Designing an antibody against the glutaredoxin domain of monothiol glutaredoxin-4

A lone tryptophan, the only one in the sequence, sits in a loop of the target, the glutaredoxin domain of Schizosaccharomyces pombe monothiol glutaredoxin-4. The binder is an antibody Fv.

Target sequence: NERLSTLTNAHNVMLFLKGTPSEPACGFSRKLVGLLREQNVQYGFFNILADDSVRQGLKVFSDWPTFPQLYIKGEFVGGLDIVSEMIENGELQEMLPN

Starting design: VH: QVQLQESGPGLVKPSETLSLTCTVSGFKINKARWHWVRQAPGKGLEWLGVIRRNGKTKYNTPFTSRLTISVDTSKNQFSLKLSSVTAADTAVYYCARQHPLMLGHWGQGTLVTVSS VL: EIVLTQSPDFQSVTPKEKVTITCRASQSRKLLIHWYQQKPDQSPKLLIKHTSIRDSGIPSRFSGSGSGTDFTLTINSLEAEDAATYYCQQIKKKIMTFGQGTKLEIK

All structures and outcomes here are computed, and none has been measured. Binder residues are marked VH or VL, and numbering runs sequentially along each chain. Each round edits the reference, the best design so far, and its edits are kept only if they improve on it.

Round 1. In which direction do VH R33I, VH R53F and VL I53Q shift affinity for the target? Prediction: Neither; affinity is likely about the same. Two VH arginines become hydrophobic and a CDR-L2 isoleucine becomes polar. Neither design settles into a reliable pose, so there are no contacts to interpret.

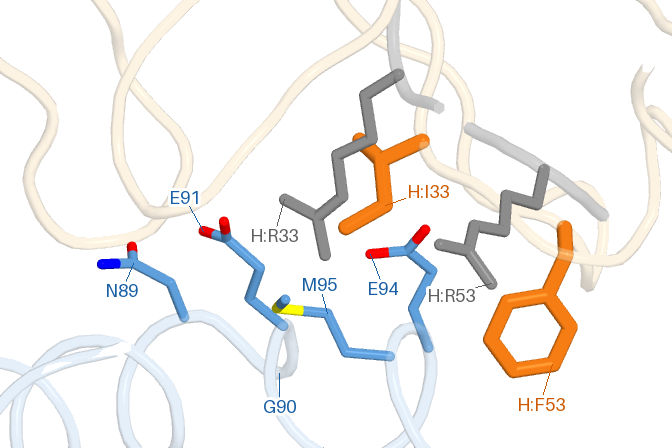
VH R33I and R53F, with old side chains in gray, new ones in orange and target residues, including E91, E94 and M95, in blue. Throughout, dashed lines are the polar contacts of just the one model drawn; the text goes by what most predictions agree on, which may be fewer bonds.

Round 2. Judge the variant with VH P100V, VL K30N and VL K93H: does binding drop? Prediction: Yes, it drops. CDR-H3 loses a rigid proline, while CDR-L1 and CDR-L3 each lose a lysine. With both designs placed uncertainly on the target, the cause stays open.

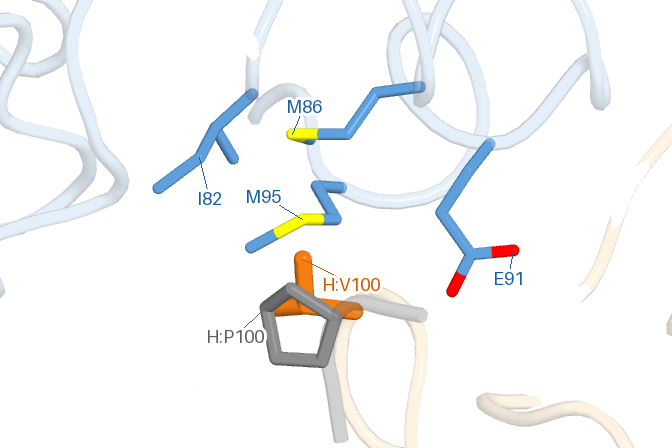
VH P100V with target I82, M86, E91 and M95.

Round 3. If a variant with VL L31R, L32N and I91L were built, would it beat the reference at binding? Prediction: Most likely, yes. A defined pose emerges where there was none. In CDR-L1, VL R31 grazes target D81 and VL N32 lightly meets target D81, I82 and E85; in CDR-L3, VL L91 just reaches target E85. Basic and polar side chains plausibly suit this acidic helix better than leucines, though no edit is isolated. All three carry forward.

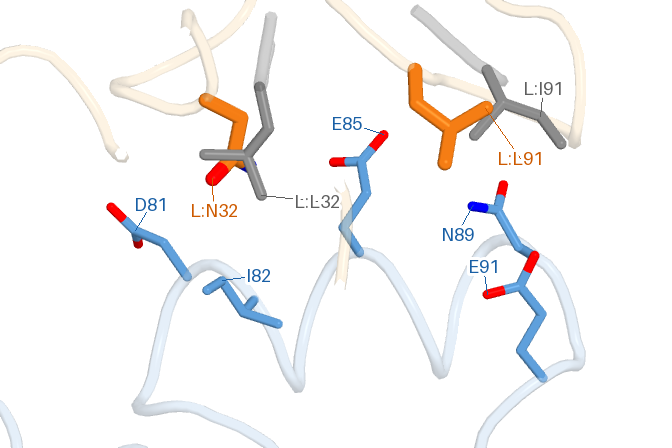
VL L32N and I91L with target D81, I82, E85, N89 and E91.

Round 4. Do VL N32Y and K49T improve complementarity at the interface? Prediction: No, binding worsens. In the reference, VL N32 skims the target helix, and framework residue VL K49 lies against target D63 and W64, making a salt bridge to D63 and a hydrogen bond to its backbone. The variant has no dependable pose. Tyrosine may be too bulky beside the helix, but either edit could be responsible.

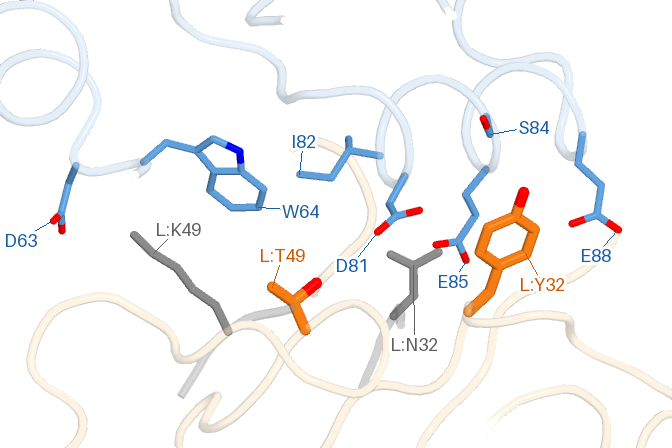
VL N32Y and K49T with target D63, W64, D81, I82 and E85.

Round 5. What do VH R33I, VH R53F and VL K92R do to the interaction? Prediction: They loosen it. Beforehand, VH R33 forms a salt bridge with target E91, VH R53 rests on target M95, and VL K92 brushes target E85, E88 and N89. Afterward the pose is uncertain. Two hydrophobic replacements may suit this acidic surface poorly, although the three edits cannot be separated.

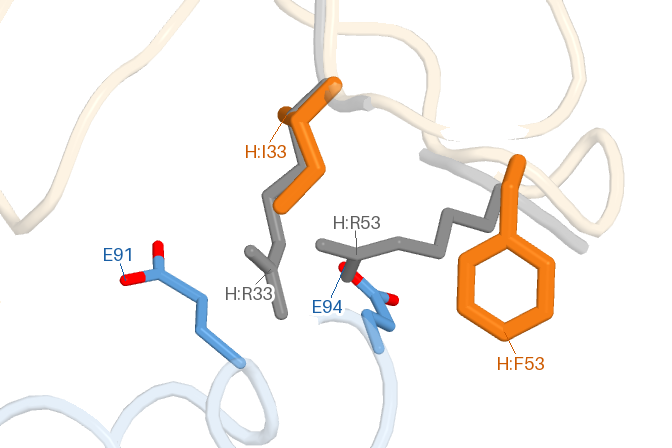
VH R33I and R53F with target E91 and E94, the old binder overlaid on the new pose.

Round 6. Which way do VH R52H and VL K94Q move affinity? Prediction: Neither way; it likely stays level. VH H52 packs against target E94 where arginine made a salt bridge. VL Q94 hydrogen-bonds to the backbone of target N89, which lysine only grazed. Elsewhere, VH R33 gains contact with target M95, and VH K31 nears the like-charged target K73. Gains and losses may cancel, and the reference stands.

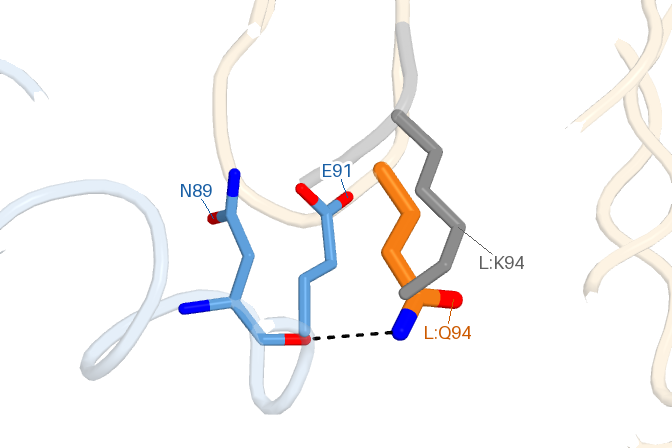
VL K94Q with target N89 and E91.

Round 7. Consider VH R33I, VH P100D and VL I53Q together: does binding drop? Prediction: Yes, it falls. The reference pairs VH R33 with target E91, seats VH P100 on target V77 and I82, and lays VL I53 against target W64 and P65. The variant cannot be placed reliably. Aspartate on a hydrophobic patch surrounded by acids is a plausible liability, but it is not tested alone.

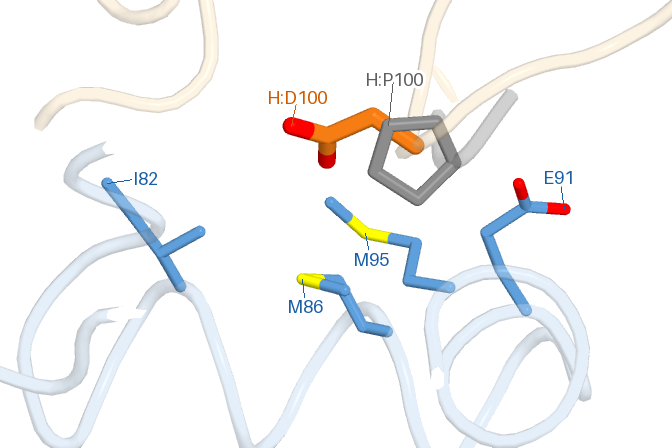
VH P100D with target I82, M86, E91 and M95, the old binder overlaid on the new pose.

Round 8. Would a variant carrying VH R53P, VH P100Q and VL D55A outbind the reference? Prediction: Probably not; they would be even. VH Q100 trades proline's packing for hydrogen bonds to the backbone of target F76 and V77, suggesting that a neutral polar group can use this strand. VH P53 touches target E94 instead of M95. VL A55 removes an acid near target D63, but VL I53 loses target W64. None of the edits is kept.

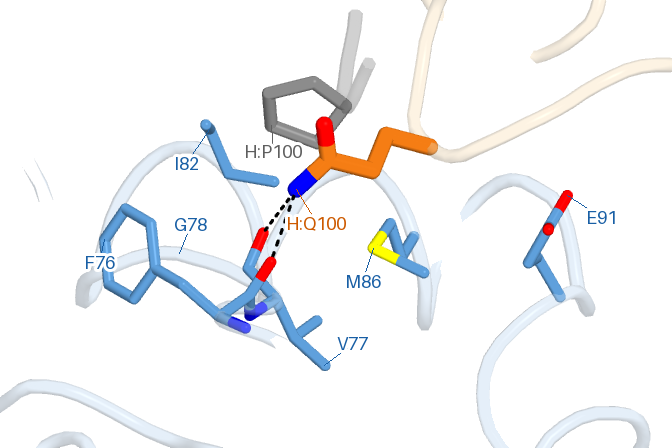
VH P100Q with target F76, V77, I82 and M86.

Round 9. Do VL K30R and H50I make the interface more complementary? Prediction: Yes, binding improves slightly. VL R30 keeps lysine's salt bridge to target E88. In CDR-L2, VL I50 gives up histidine's hydrogen bond to target D81 but still packs against target W64 and D81 and adds I82. VL R31 gains a salt bridge to target D81, so the acid finds a charged partner while hydrophobic contact grows, which may explain the small gain. Both edits carry forward.

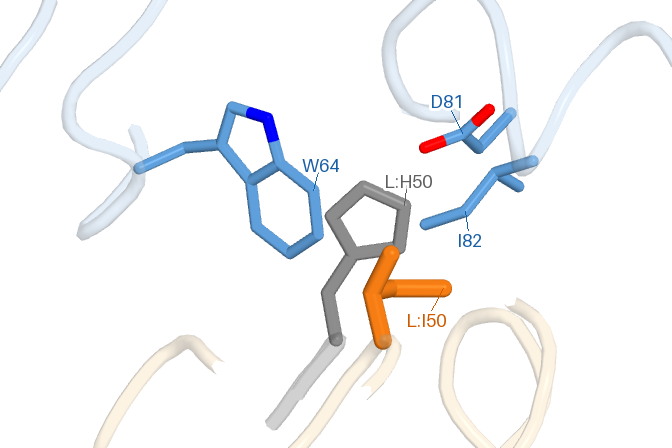
VL H50I with target W64, D81 and I82.

Round 10. How do VH R52K, VL N32Y and VL K94N affect the interaction? Prediction: They loosen it greatly. In the reference, VH R52 forms a salt bridge with target E94, VL N32 hydrogen-bonds to target E85, and VL K94 skims target N89, E91 and E94. No trustworthy pose remains. VL N32Y is shared with round 4, strengthening the suspicion of crowding without proving it.

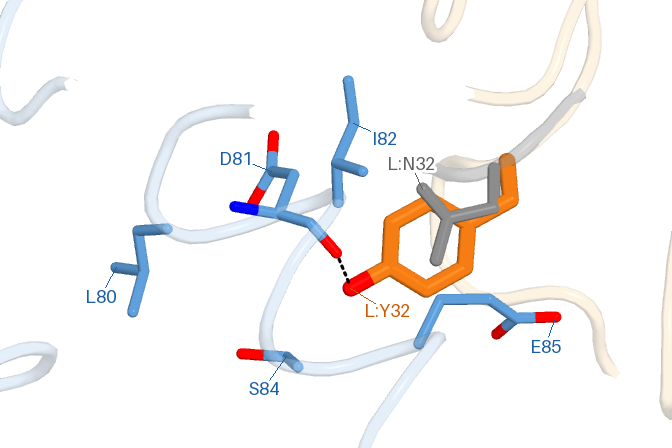
VL N32Y with target D81, I82, S84 and E85.

Round 11. In which direction does VH H99Y shift affinity? Prediction: Neither; affinity is likely unchanged. This CDR-H3 histidine touches and hydrogen-bonds to target E75, whereas tyrosine lies on target F76 and bonds to the backbone of target S62. VH P100 and M102 gain contact with target W64, but contacts with target D81, I82 and E85 are lost. The exchange appears even.

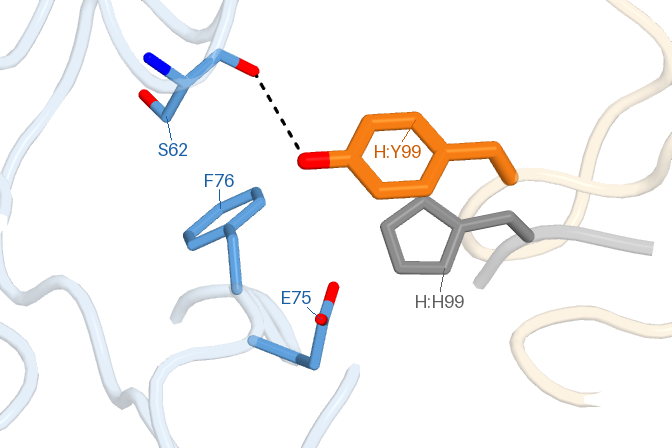
VH H99Y with target S62, E75 and F76.

Round 12. Judge VH R52Y, VH H99Y and VL R29V together: does binding drop? Prediction: No, it holds steady. VH Y52 and VL V29 forfeit salt bridges to target E94 and E85, respectively, while VH Y99 stays against target E75 and bonds to the backbone of target F76. VH R33 also loses its bridge to target E91. New salt bridges from VL K92 to target E85 and E88 may compensate.

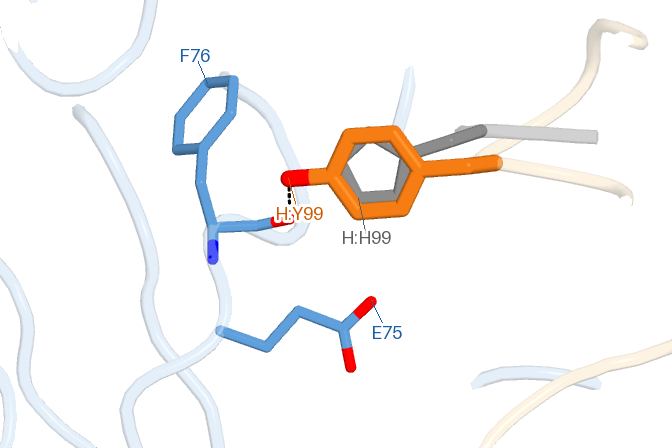
VH H99Y with target E75 and F76.

Round 13. If the VH K58H variant were built, would it bind better than the reference? Prediction: Probably not; the two would be level. Neither lysine nor histidine at this CDR-H2 position keeps a lasting contact with the target. Salt bridges appear elsewhere, from VH R53 to target E94 and VL K92 to target E88, without evident benefit.

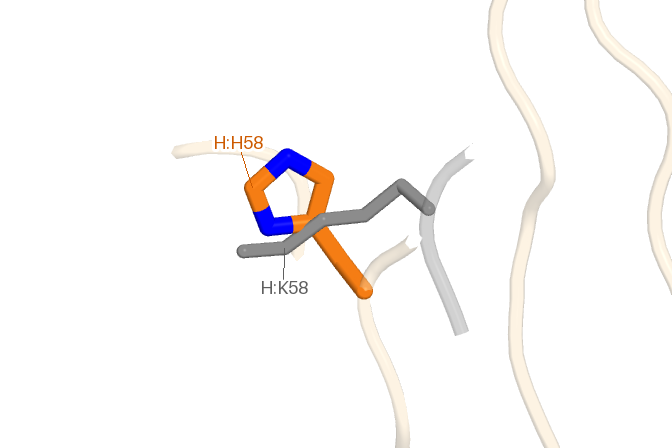
VH K58H, with no target residue near enough to be drawn.

Round 14. Do VH K31S, VH R53N and VL K49V improve the fit to the target? Prediction: Yes, binding improves greatly. VH position 31 makes no stable contact before or after, VH N53 lets go of target M95, and VL V49 lets go of target W64. These local changes do not explain the gain. CDR-H3, however, now sets VH P100 and L101 on target M86, with L101 also reaching target N89, although some contacts with target I82 and E85 disappear. Better seating of this loop is a possible cause. All three edits enter the reference.

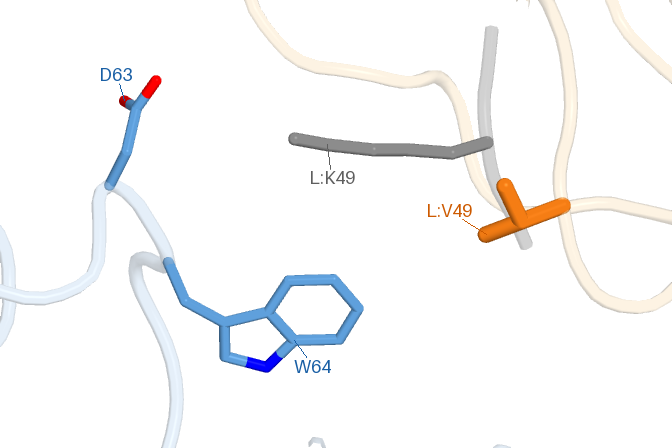
VL K49V with target D63 and W64.

Round 15. What does VH N53R do to the interaction? Prediction: It tightens it. Asparagine has no steady partner, while the restored CDR-H2 arginine hydrogen-bonds to the backbone of target E94 and L96. Its length and donor groups probably suit the carbonyls at the end of the helix. This single edit is kept, and it suggests that round 14 gains despite VH R53N.

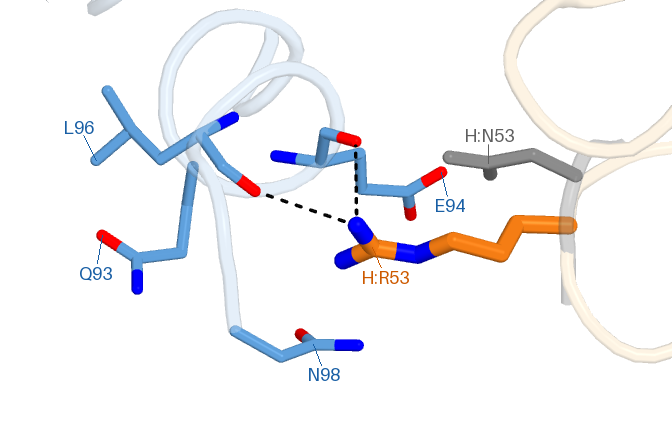
VH N53R with target Q93, E94, L96 and N98, the old binder overlaid on the new pose.

Round 16. Which way do VH R33D, VH R52K and VL I53V move affinity? Prediction: Neither way; it likely holds. In CDR-H1, VH D33 replaces salt bridges to target E91 and E94 with a like charge beside them. VH K52 bridges both acids, where VH R52 bridged only E94, perhaps offsetting the repulsion. VL V53 preserves contact with target W64. The reference stands.

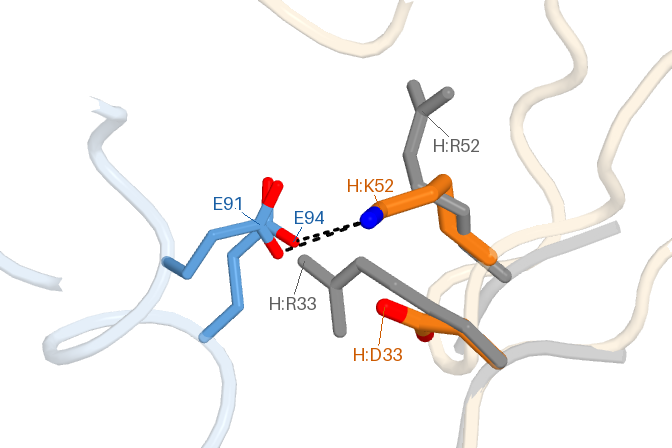
VH R33D and R52K with target E91 and E94.

Round 17. Judge VH H99Y on the present reference: does binding drop? Prediction: No, it stays about the same. Tyrosine moves the hydrogen bond from the backbone of target F76 to that of E75 and adds packing against target V77 and M95. Meanwhile VH R53 loses its backbone bonds and VH P100 loses target I82, which may cancel the benefit.

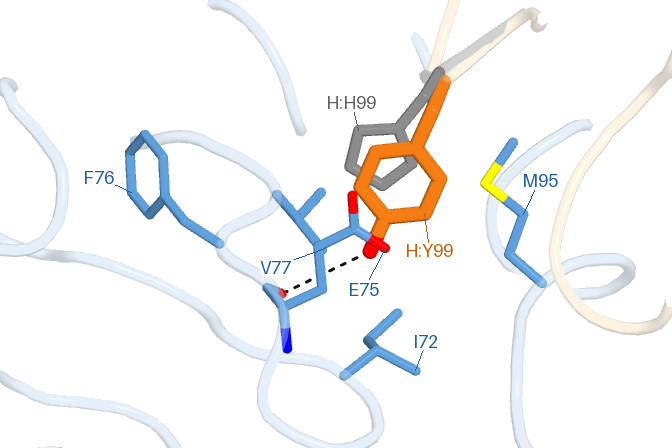
VH H99Y with target E75, F76, V77 and M95.

Round 18. Would a variant with VH R52Y, VH H99K and VL N32S beat the reference at binding? Prediction: Probably not; it would fall far short. VH K99 leaves target E75 and F76 for a salt bridge with target D63. VH Y52 loses the bridge to target E94, while VL S32 rests on target E85. VH R97 also loses its bridge to target E75, and VH R53 its bonds to target E94 and L96. The binder seems to shift into a poorer position, with no single edit clearly responsible.

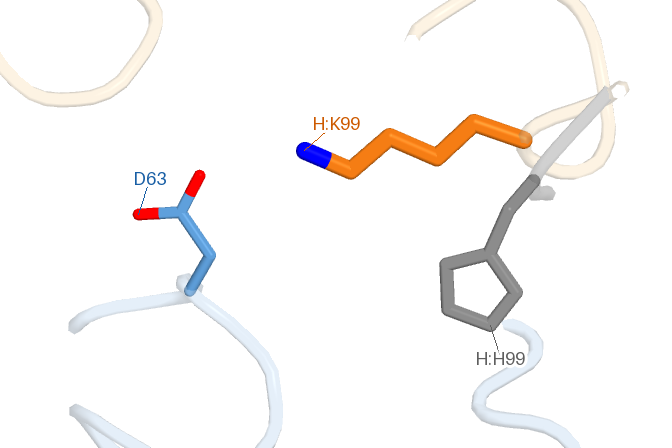
VH H99K with target D63, the old binder overlaid on the new pose.

The best design is the reference from round 15, predicted to bind far better than the start and with a well-defined interface. It carries VH K31S and VL K30R, L31R, L32N, K49V, H50I and I91L.

Final design: VH: QVQLQESGPGLVKPSETLSLTCTVSGFKINSARWHWVRQAPGKGLEWLGVIRRNGKTKYNTPFTSRLTISVDTSKNQFSLKLSSVTAADTAVYYCARQHPLMLGHWGQGTLVTVSS VL: EIVLTQSPDFQSVTPKEKVTITCRASQSRRRNIHWYQQKPDQSPKLLIVITSIRDSGIPSRFSGSGSGTDFTLTINSLEAEDAATYYCQQLKKKIMTFGQGTKLEIK

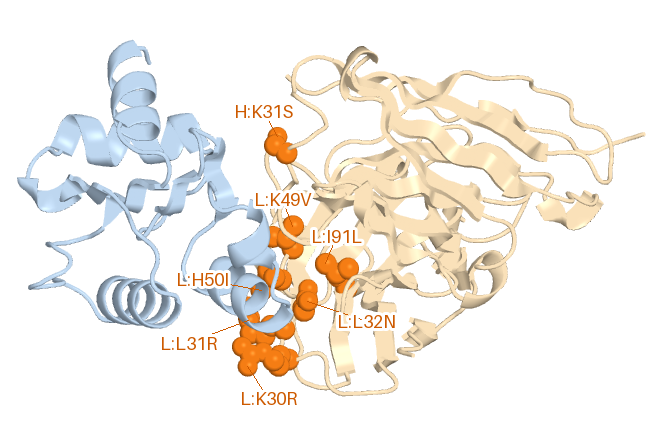
The whole final complex, with the target in pale blue, the binder in pale orange and side chains that differ from the start as orange spheres.

The predictions favor a hydrophobic center ringed by positive charge. In the center, VH P100 and L101 together cover target V77, I82 and M86, while VL I50 meets target I82 and VL I53 meets target W64. At the neighboring strand, VH position 99 accepts histidine or tyrosine about equally.

Around that center, long basic side chains meet the acids. VH R33 and VL K94 pair with target E91 and E94, VH R52 with target E94, VH R97 with target E75, VL R30 with target E85, and VL R31 with target D81. Individual bridges appear replaceable when a neighbor can step in. Arginine at VH 53, reaching the target backbone, is the only gain traced to a single edit. Positive charge is not favored everywhere, since the largest step up includes replacing lysines at VH 31 and VL 49 with small neutral residues.

The predictions argue against tyrosine at VL 32, aspartate at VH 100, lysine at VH 99, and hydrophobic residues at both VH 33 and VH 53. Each warning comes from combined edits and remains an inference.